Side-chain swaps in a minibinder against a DUF2513 domain-containing protein

The target was a DUF2513 domain-containing protein from Bacillota.

Target sequence: MSVTKENLDRVLAYLPYFQDQETEKFEVSSVSMAGPYIYAEQVVKFLKTLHEEGLIIDFDWHGWGQESIRYFTDRELIESADLETVQKLFSTIVKAEKITNGVLAEMITKGVIVDLLLRLSQLRNEMQKG

Starting binder sequence: NRYDFFEDIINDDRITDEDRKILRKYLKILRKVIQELKERGVSSELEDSVFRIFFDYIFSFLIRVLIRR

Backbone model:
């Protein structure tokens, strides 16, 4: 079964949390300025929700490297991404964070997570009976 | 070739000179490791697996460097 509107709704429940600039999403150790980044409980739960609701997929990110960089550096491209592209972008962020601590923190800080969630909201609304 | 992606990205003007030096160092290490594996006669499958592991490390660093701008 492909991703449902209900799957997306559970992920989208996190949009207000990430839009709230008053809530700290992570800490950086003051002893080591290079990290580690320690993510808030709600961020960890968000990542688990991404997995549980089918937003994290297995794909050849080696072959998709230039394309993912285009989306992260030319953010307007996210506004027209299809669902599979949004899944690939979330998957890339999660995988990259496991390898390089702090990738997710930058994505949060620069607003990439909010951009992806806003696009996901548009895609969810397009899933209505047309 | 398998290194083209890195050569294209490492010359991207959004990368600082400092970060570019780090990326060149990583790429140099990768080339040396792959050459050593070839000289030891390891299978192409093992060599590809090692290349992919290094690719993952270098690429994740690239993502962080580029999005930070």
């Amino acid at each position: 079964m492909s991703v449902t509107k209900e799957n997306l709704d559970r992920v989208l429940a996190y949009l207000p949390y990430f839009q709230d600039q008053e809530t700290e999403k992570f800490e950086v150790s003051s002893v080591s300025m290079a990290g580690p980044y320690i993510y808030a409980e709600q961020v960890v739960k968000f990542l688990k929700t991404l997995h549980e609701e089918g937003l994290i997929i297995d794909f050849d990110w080696h072959g998709w490297g230039q394309e993912s960089i285009r989306y992260f550096t030319d953010r307007e491209l996210i506004e027209s991404a299809d669902l599979e592209t949004v899944q690939k972008l979330f998957s890339t962020i999660v995988k990259a964070e496991k390898i390089t601590n702090g990738v997710l923190a930058e994505m949060i800080t620069k607003g990439v997570i909010v951009d992806l969630l806003l696009r996901l909201s548009q895609l969810r609304n397009e899933m209505q009976k047309g | 070739n398998r290194y083209d992606f890195f050569e294209d990205i490492i010359n991207d003007d959004r990368i600082t000179d400092e970060d570019r030096k780090i990326l060149r160092k990583y790429l140099k290490i990768l080339r040396k490791v792959i050459q050593e594996l070839k000289e030891r006669g390891v299978s192409s499958e093992l060599e590809d697996s090692v290349f992919r592991i290094f690719f993952d490390y270098i690429f994740s660093f690239l993502i962080r460097v580029l999005i930070r701008r």

All structures and effects on binding described here were predicted by computation, not measured in a laboratory.

Trial 1 made the swap F55→I in the binder's third helix and was predicted to bind worse than the starting design. F55 had packed against target H62, whereas the variant could not be placed reliably on the target. A flat aromatic ring may suit the histidine better than a branched aliphatic side chain.

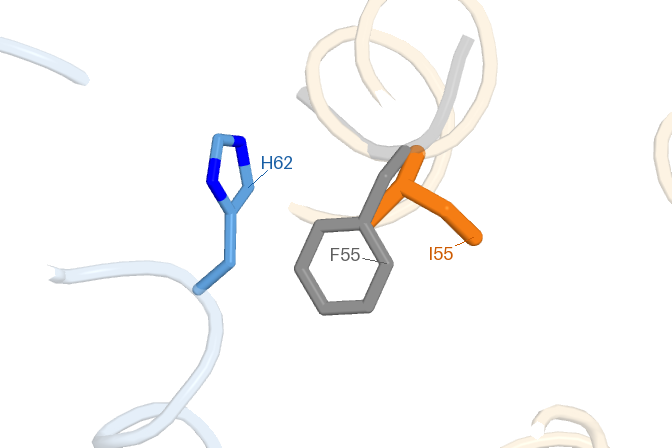
F55→I beside target H62, with the old side chain in gray, the new one in orange and the target in blue. These views use one predicted model apiece and draw its polar contacts as dashes; a bond that most other predictions lack is treated as absent in the text.

In trial 2, S60→Y in the same helix was predicted to impair binding severely. The serine had fitted against target A96 and I99 and hydrogen-bonded to T100. No dependable complex emerged with tyrosine, whose ring was probably too bulky for this space.

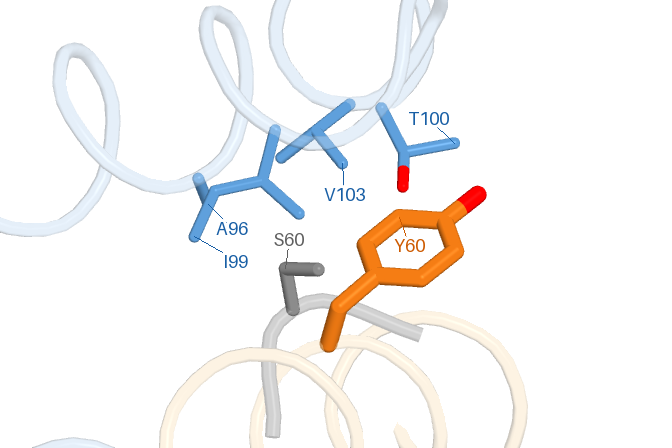
S60→Y with target A96, I99, T100 and V103.

Trial 3 combined F5→T/I67→M, in the first and third helices, and gave a better predicted binder. T5 kept the packing on target G65 and Q66, while the flexible methionine retained target F72, E106 and M107 and also reached K110. Binder D8 gained a hydrogen bond to target Q66, although binder R64 lost contact with target Y37 and V103, and binder R68 lost its backbone hydrogen bond to K110. Neither swap could be credited alone, and both were carried forward.

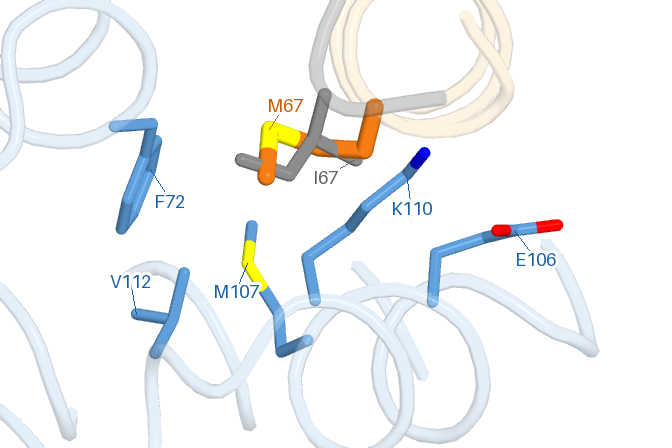
I67→M with target F72, E106, M107, K110 and V112.

Trial 4, R14→Q/R64→H, was far inferior by the score to the best design so far. R14, in a loop, had rested on target T73; R64, in the third helix, had packed on target T100 and G102 and hydrogen-bonded to the N101 backbone. The variant's placement was uncertain. Histidine may be too short to reach that backbone, but either swap could have been responsible.

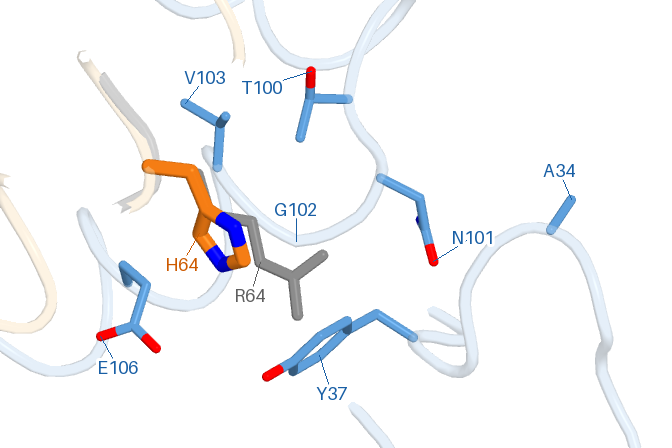
R64→H with target residues including Y37, T100, N101 and G102.

R68→Q, at the end of the third helix, was predicted to be harmful in trial 5. Both side chains packed on target E106, so the contacts alone did not explain the result. Losing a positive charge beside the glutamate was a plausible cause.

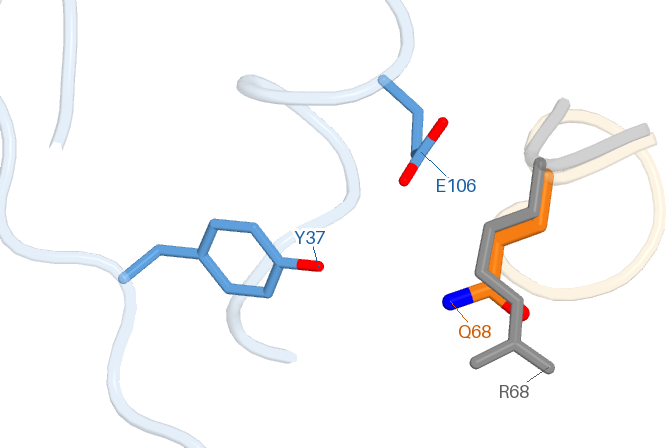
R68→Q with target Y37 and E106.

Trial 6 introduced I58→V in the third helix and was predicted to bind far worse. I58 had no persistent contact with the target, yet the variant lacked a credible binding mode. The missing methyl group may have supported the binder's own fold.

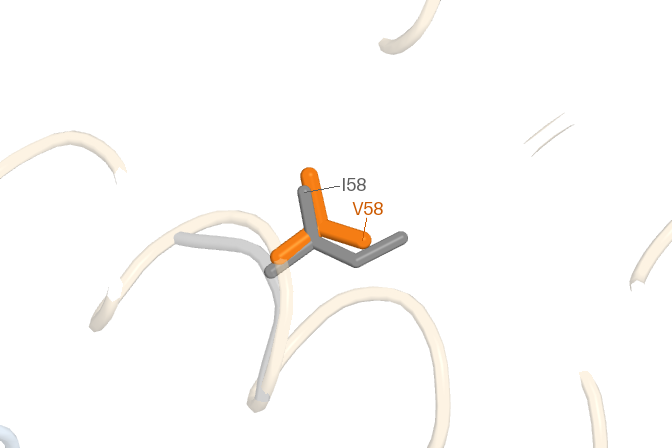
I58→V, with no target residue near enough to draw.

In trial 7, T5→V/M67→L produced a poorer predicted binder. Valine preserved threonine's packing on target G65 and Q66, while leucine kept target E106 and M107 but lost F72 and K110. This suggested that methionine's reach mattered, although removal of the threonine hydroxyl may also have contributed.

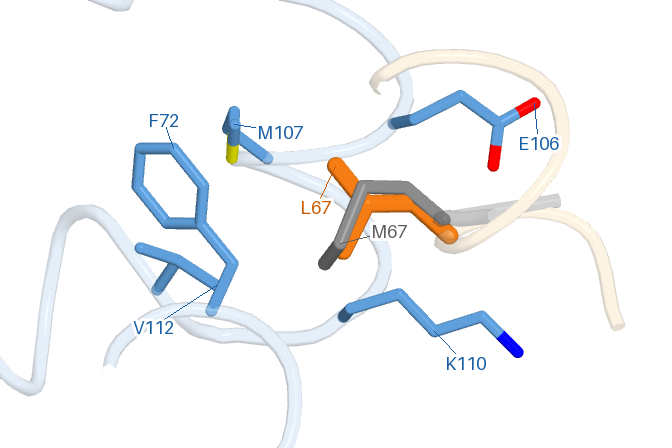
M67→L with target F72, E106, M107, K110 and V112.

Trial 8 tested R68→H, which was inferior by the score. Histidine packed on target E106 as arginine had, and even added a hydrogen bond to it. Since histidine, like glutamine, is usually uncharged, both results were consistent with a preference for positive charge here.

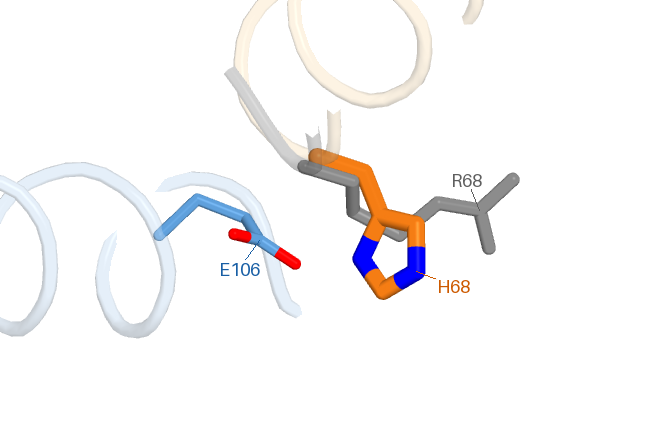
R68→H beside target E106.

The third-helix swap F61→K was predicted to impair binding in trial 9. Both residues only grazed target T100. Elsewhere, binder D8 exchanged its hydrogen bond to target Q66 for packing, binder T5 gained a hydrogen bond to the target H62 backbone, and binder R64 regained target V103. These mixed changes offered no clear explanation.

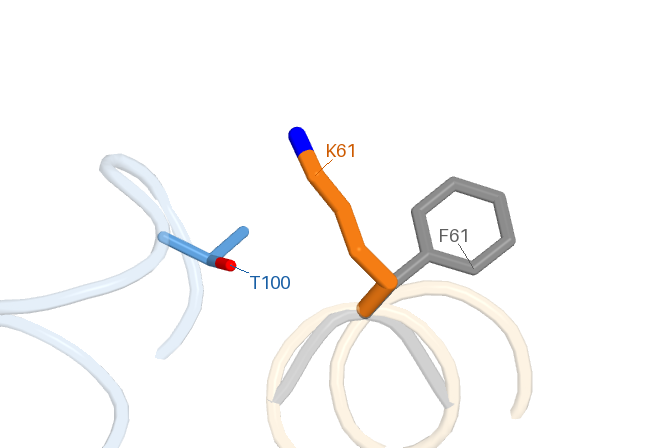
F61→K beside target T100.

With F55→L, trial 10 was predicted to bind much worse. The phenylalanine had lain against target H62, and the leucine variant, like the earlier isoleucine one, had no reliable bound arrangement. Hydrophobicity alone therefore seemed a poor substitute for the aromatic ring.

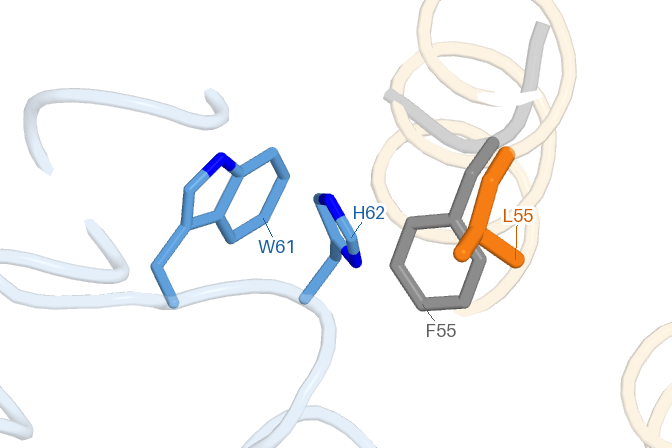
F55→L with target W61 and H62.

Trial 11 made the swap R52→Q in the third helix and yielded a far poorer predicted binder. The arginine had formed a salt bridge with target D60, and had both packed on and hydrogen-bonded to target H62. Neutral glutamine cannot form that bridge, but the modelled complex was too uncertain to show whether this was the cause.

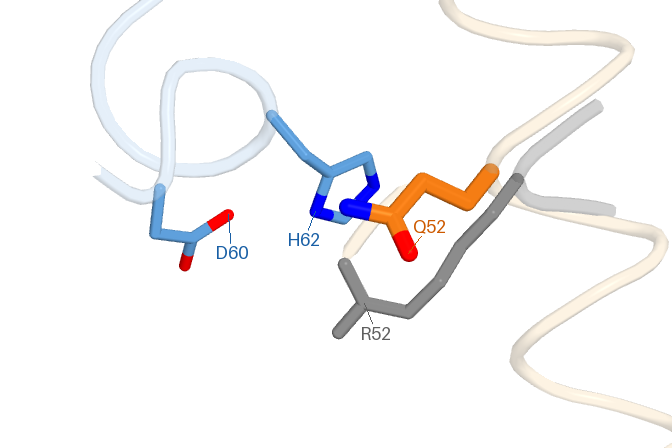
R52→Q with target D60 and H62.

In trial 12, R64→K was predicted to improve binding. Lysine retained the packing on target T100 and G102 and the hydrogen bond to the N101 backbone, while adding packing on Y37 and a hydrogen bond to the A34 backbone. Its compact charged tip may fit among these loop carbonyls better than arginine's broad guanidinium group. The swap joined the best design so far.

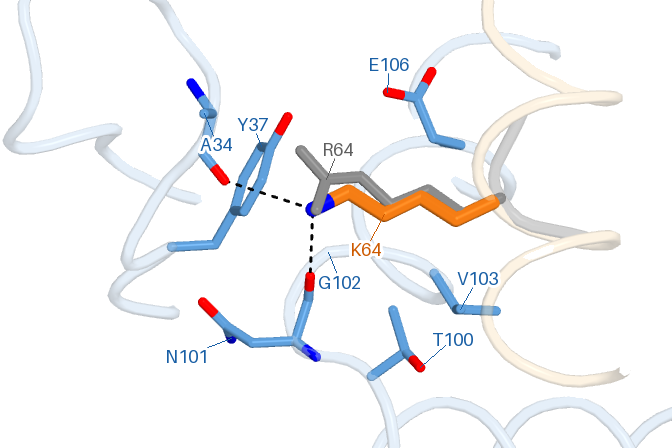
R64→K with target residues including A34, Y37, T100, N101 and G102.

R2→Y, in the binder's N-terminal loop, was predicted to be harmful in trial 13. Arginine had made no lasting target contact, and tyrosine only brushed target H62 and G63. Binder T5 shifted from target G65 to Q66, binder D56 gained packing on H62, and binder D8 lost its hydrogen bond to Q66. That loss may have outweighed the gains.

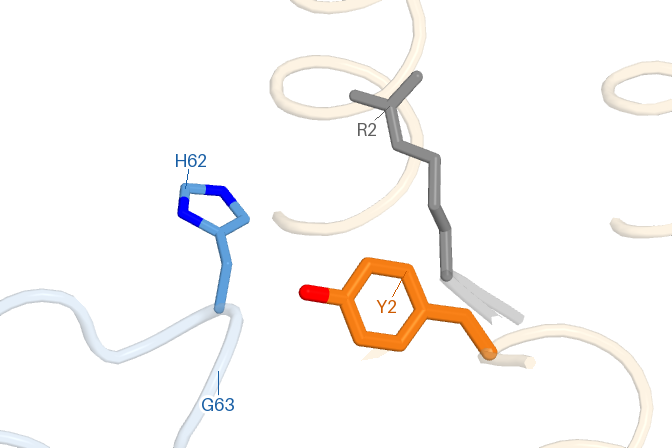
R2→Y with target H62 and G63.

Trial 14, S60→F, was far inferior by the score. Serine had again nestled against target A96 and I99 with a hydrogen bond to T100, and the variant could not be positioned with confidence. Together with the tyrosine result, this pointed to a site too tight for an aromatic ring.

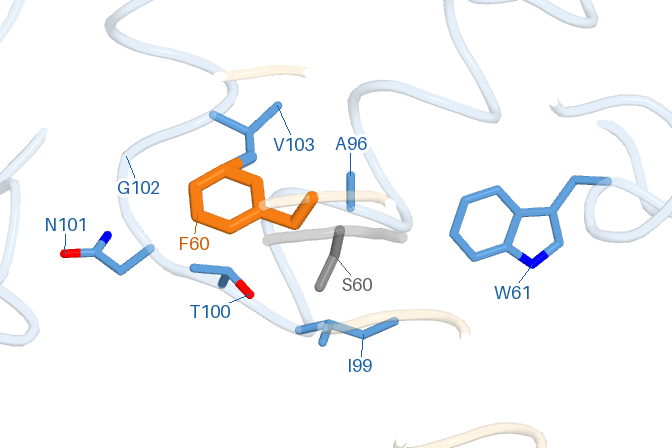
S60→F with target residues including W61, A96, I99 and T100.

In trial 15, L66→M in the third helix was predicted to be harmless, leaving binding about the same. Leucine had packed on target I69 and T73; methionine kept only I69, while binder D8 gained packing on target Q66. Either hydrophobic side chain appeared adequate, and leucine was retained.

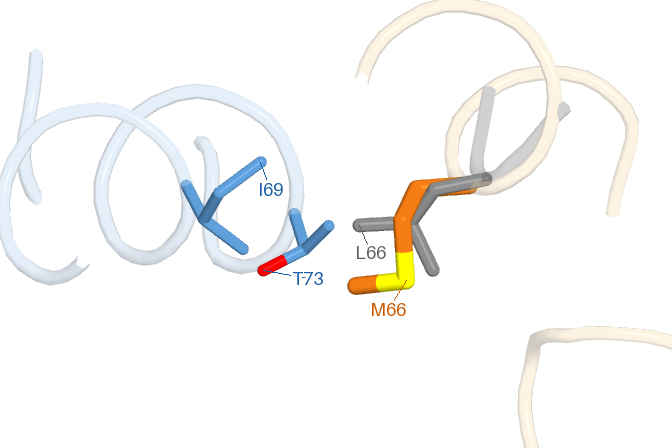
L66→M with target I69 and T73.

Trial 16 introduced R52→N and was predicted to bind better. In the best design so far, R52 had made only the salt bridge to target D60. Asparagine gave this up and packed on target H62, while binder M67 lost its contact with target E106. The bridge thus appeared dispensable, so charge loss alone was unlikely to explain the glutamine result. The shorter amide may fit better beside H62, although glutamine had been tested before K64 was present. The swap was kept.

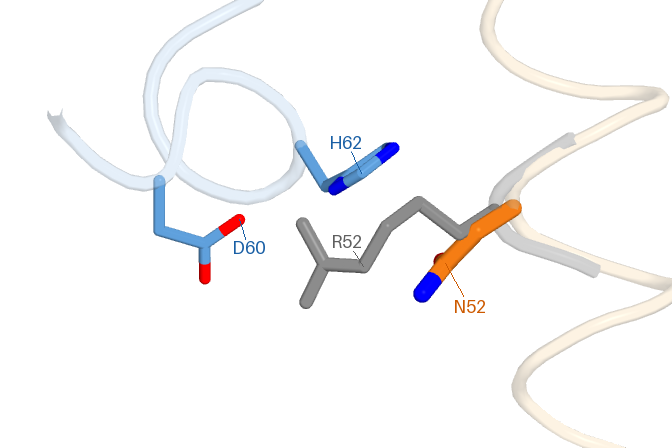
R52→N with target D60 and H62.

The best design overall carried F5→T/R52→N/R64→K/I67→M. It was predicted to bind far better than the starting design, and its interface was modelled with confidence.

Final binder sequence: NRYDTFEDIINDDRITDEDRKILRKYLKILRKVIQELKERGVSSELEDSVFNIFFDYIFSFLIKVLMRR

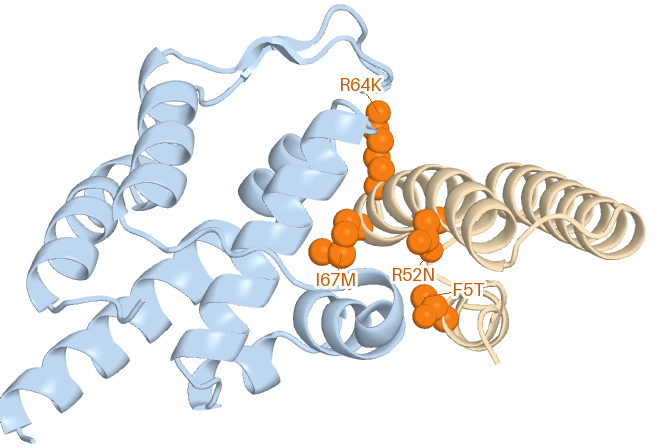
The whole final complex, with the target in pale blue, the binder in pale orange and the side chains that differ from the start as orange spheres.

Overall, the predictions favored an interface carried by the binder's third helix. Around target W61 and H62, they favored asparagine at binder position 52 and an aromatic ring at 55, alongside the hydrogen-bonding D56 and the packing F59, neither of which was varied. Against target A96, I99 and T100, they favored a small serine at 60. Lysine was preferred at 64, where it met target Y37 and the loop from T100 to G102, although its bond to A34 was absent from the final model. Near the helix end, the preferred pattern was leucine or methionine at 66 against target I69, methionine at 67 against target F72, M107 and K110, and arginine at 68 beside target E106. Binder T5, D8 and I9 added support on target G65, Q66 and I69, though positions 5 and 67 were only ever changed together.

The predictions disfavored aromatic bulk at binder position 60, branched aliphatic residues at 55, glutamine at 52, and glutamine or histidine at 68. They also argued against the paired swap R14→Q/R64→H, and against R2→Y, I58→V and F61→K, even though those three positions had little or no direct contact with the target.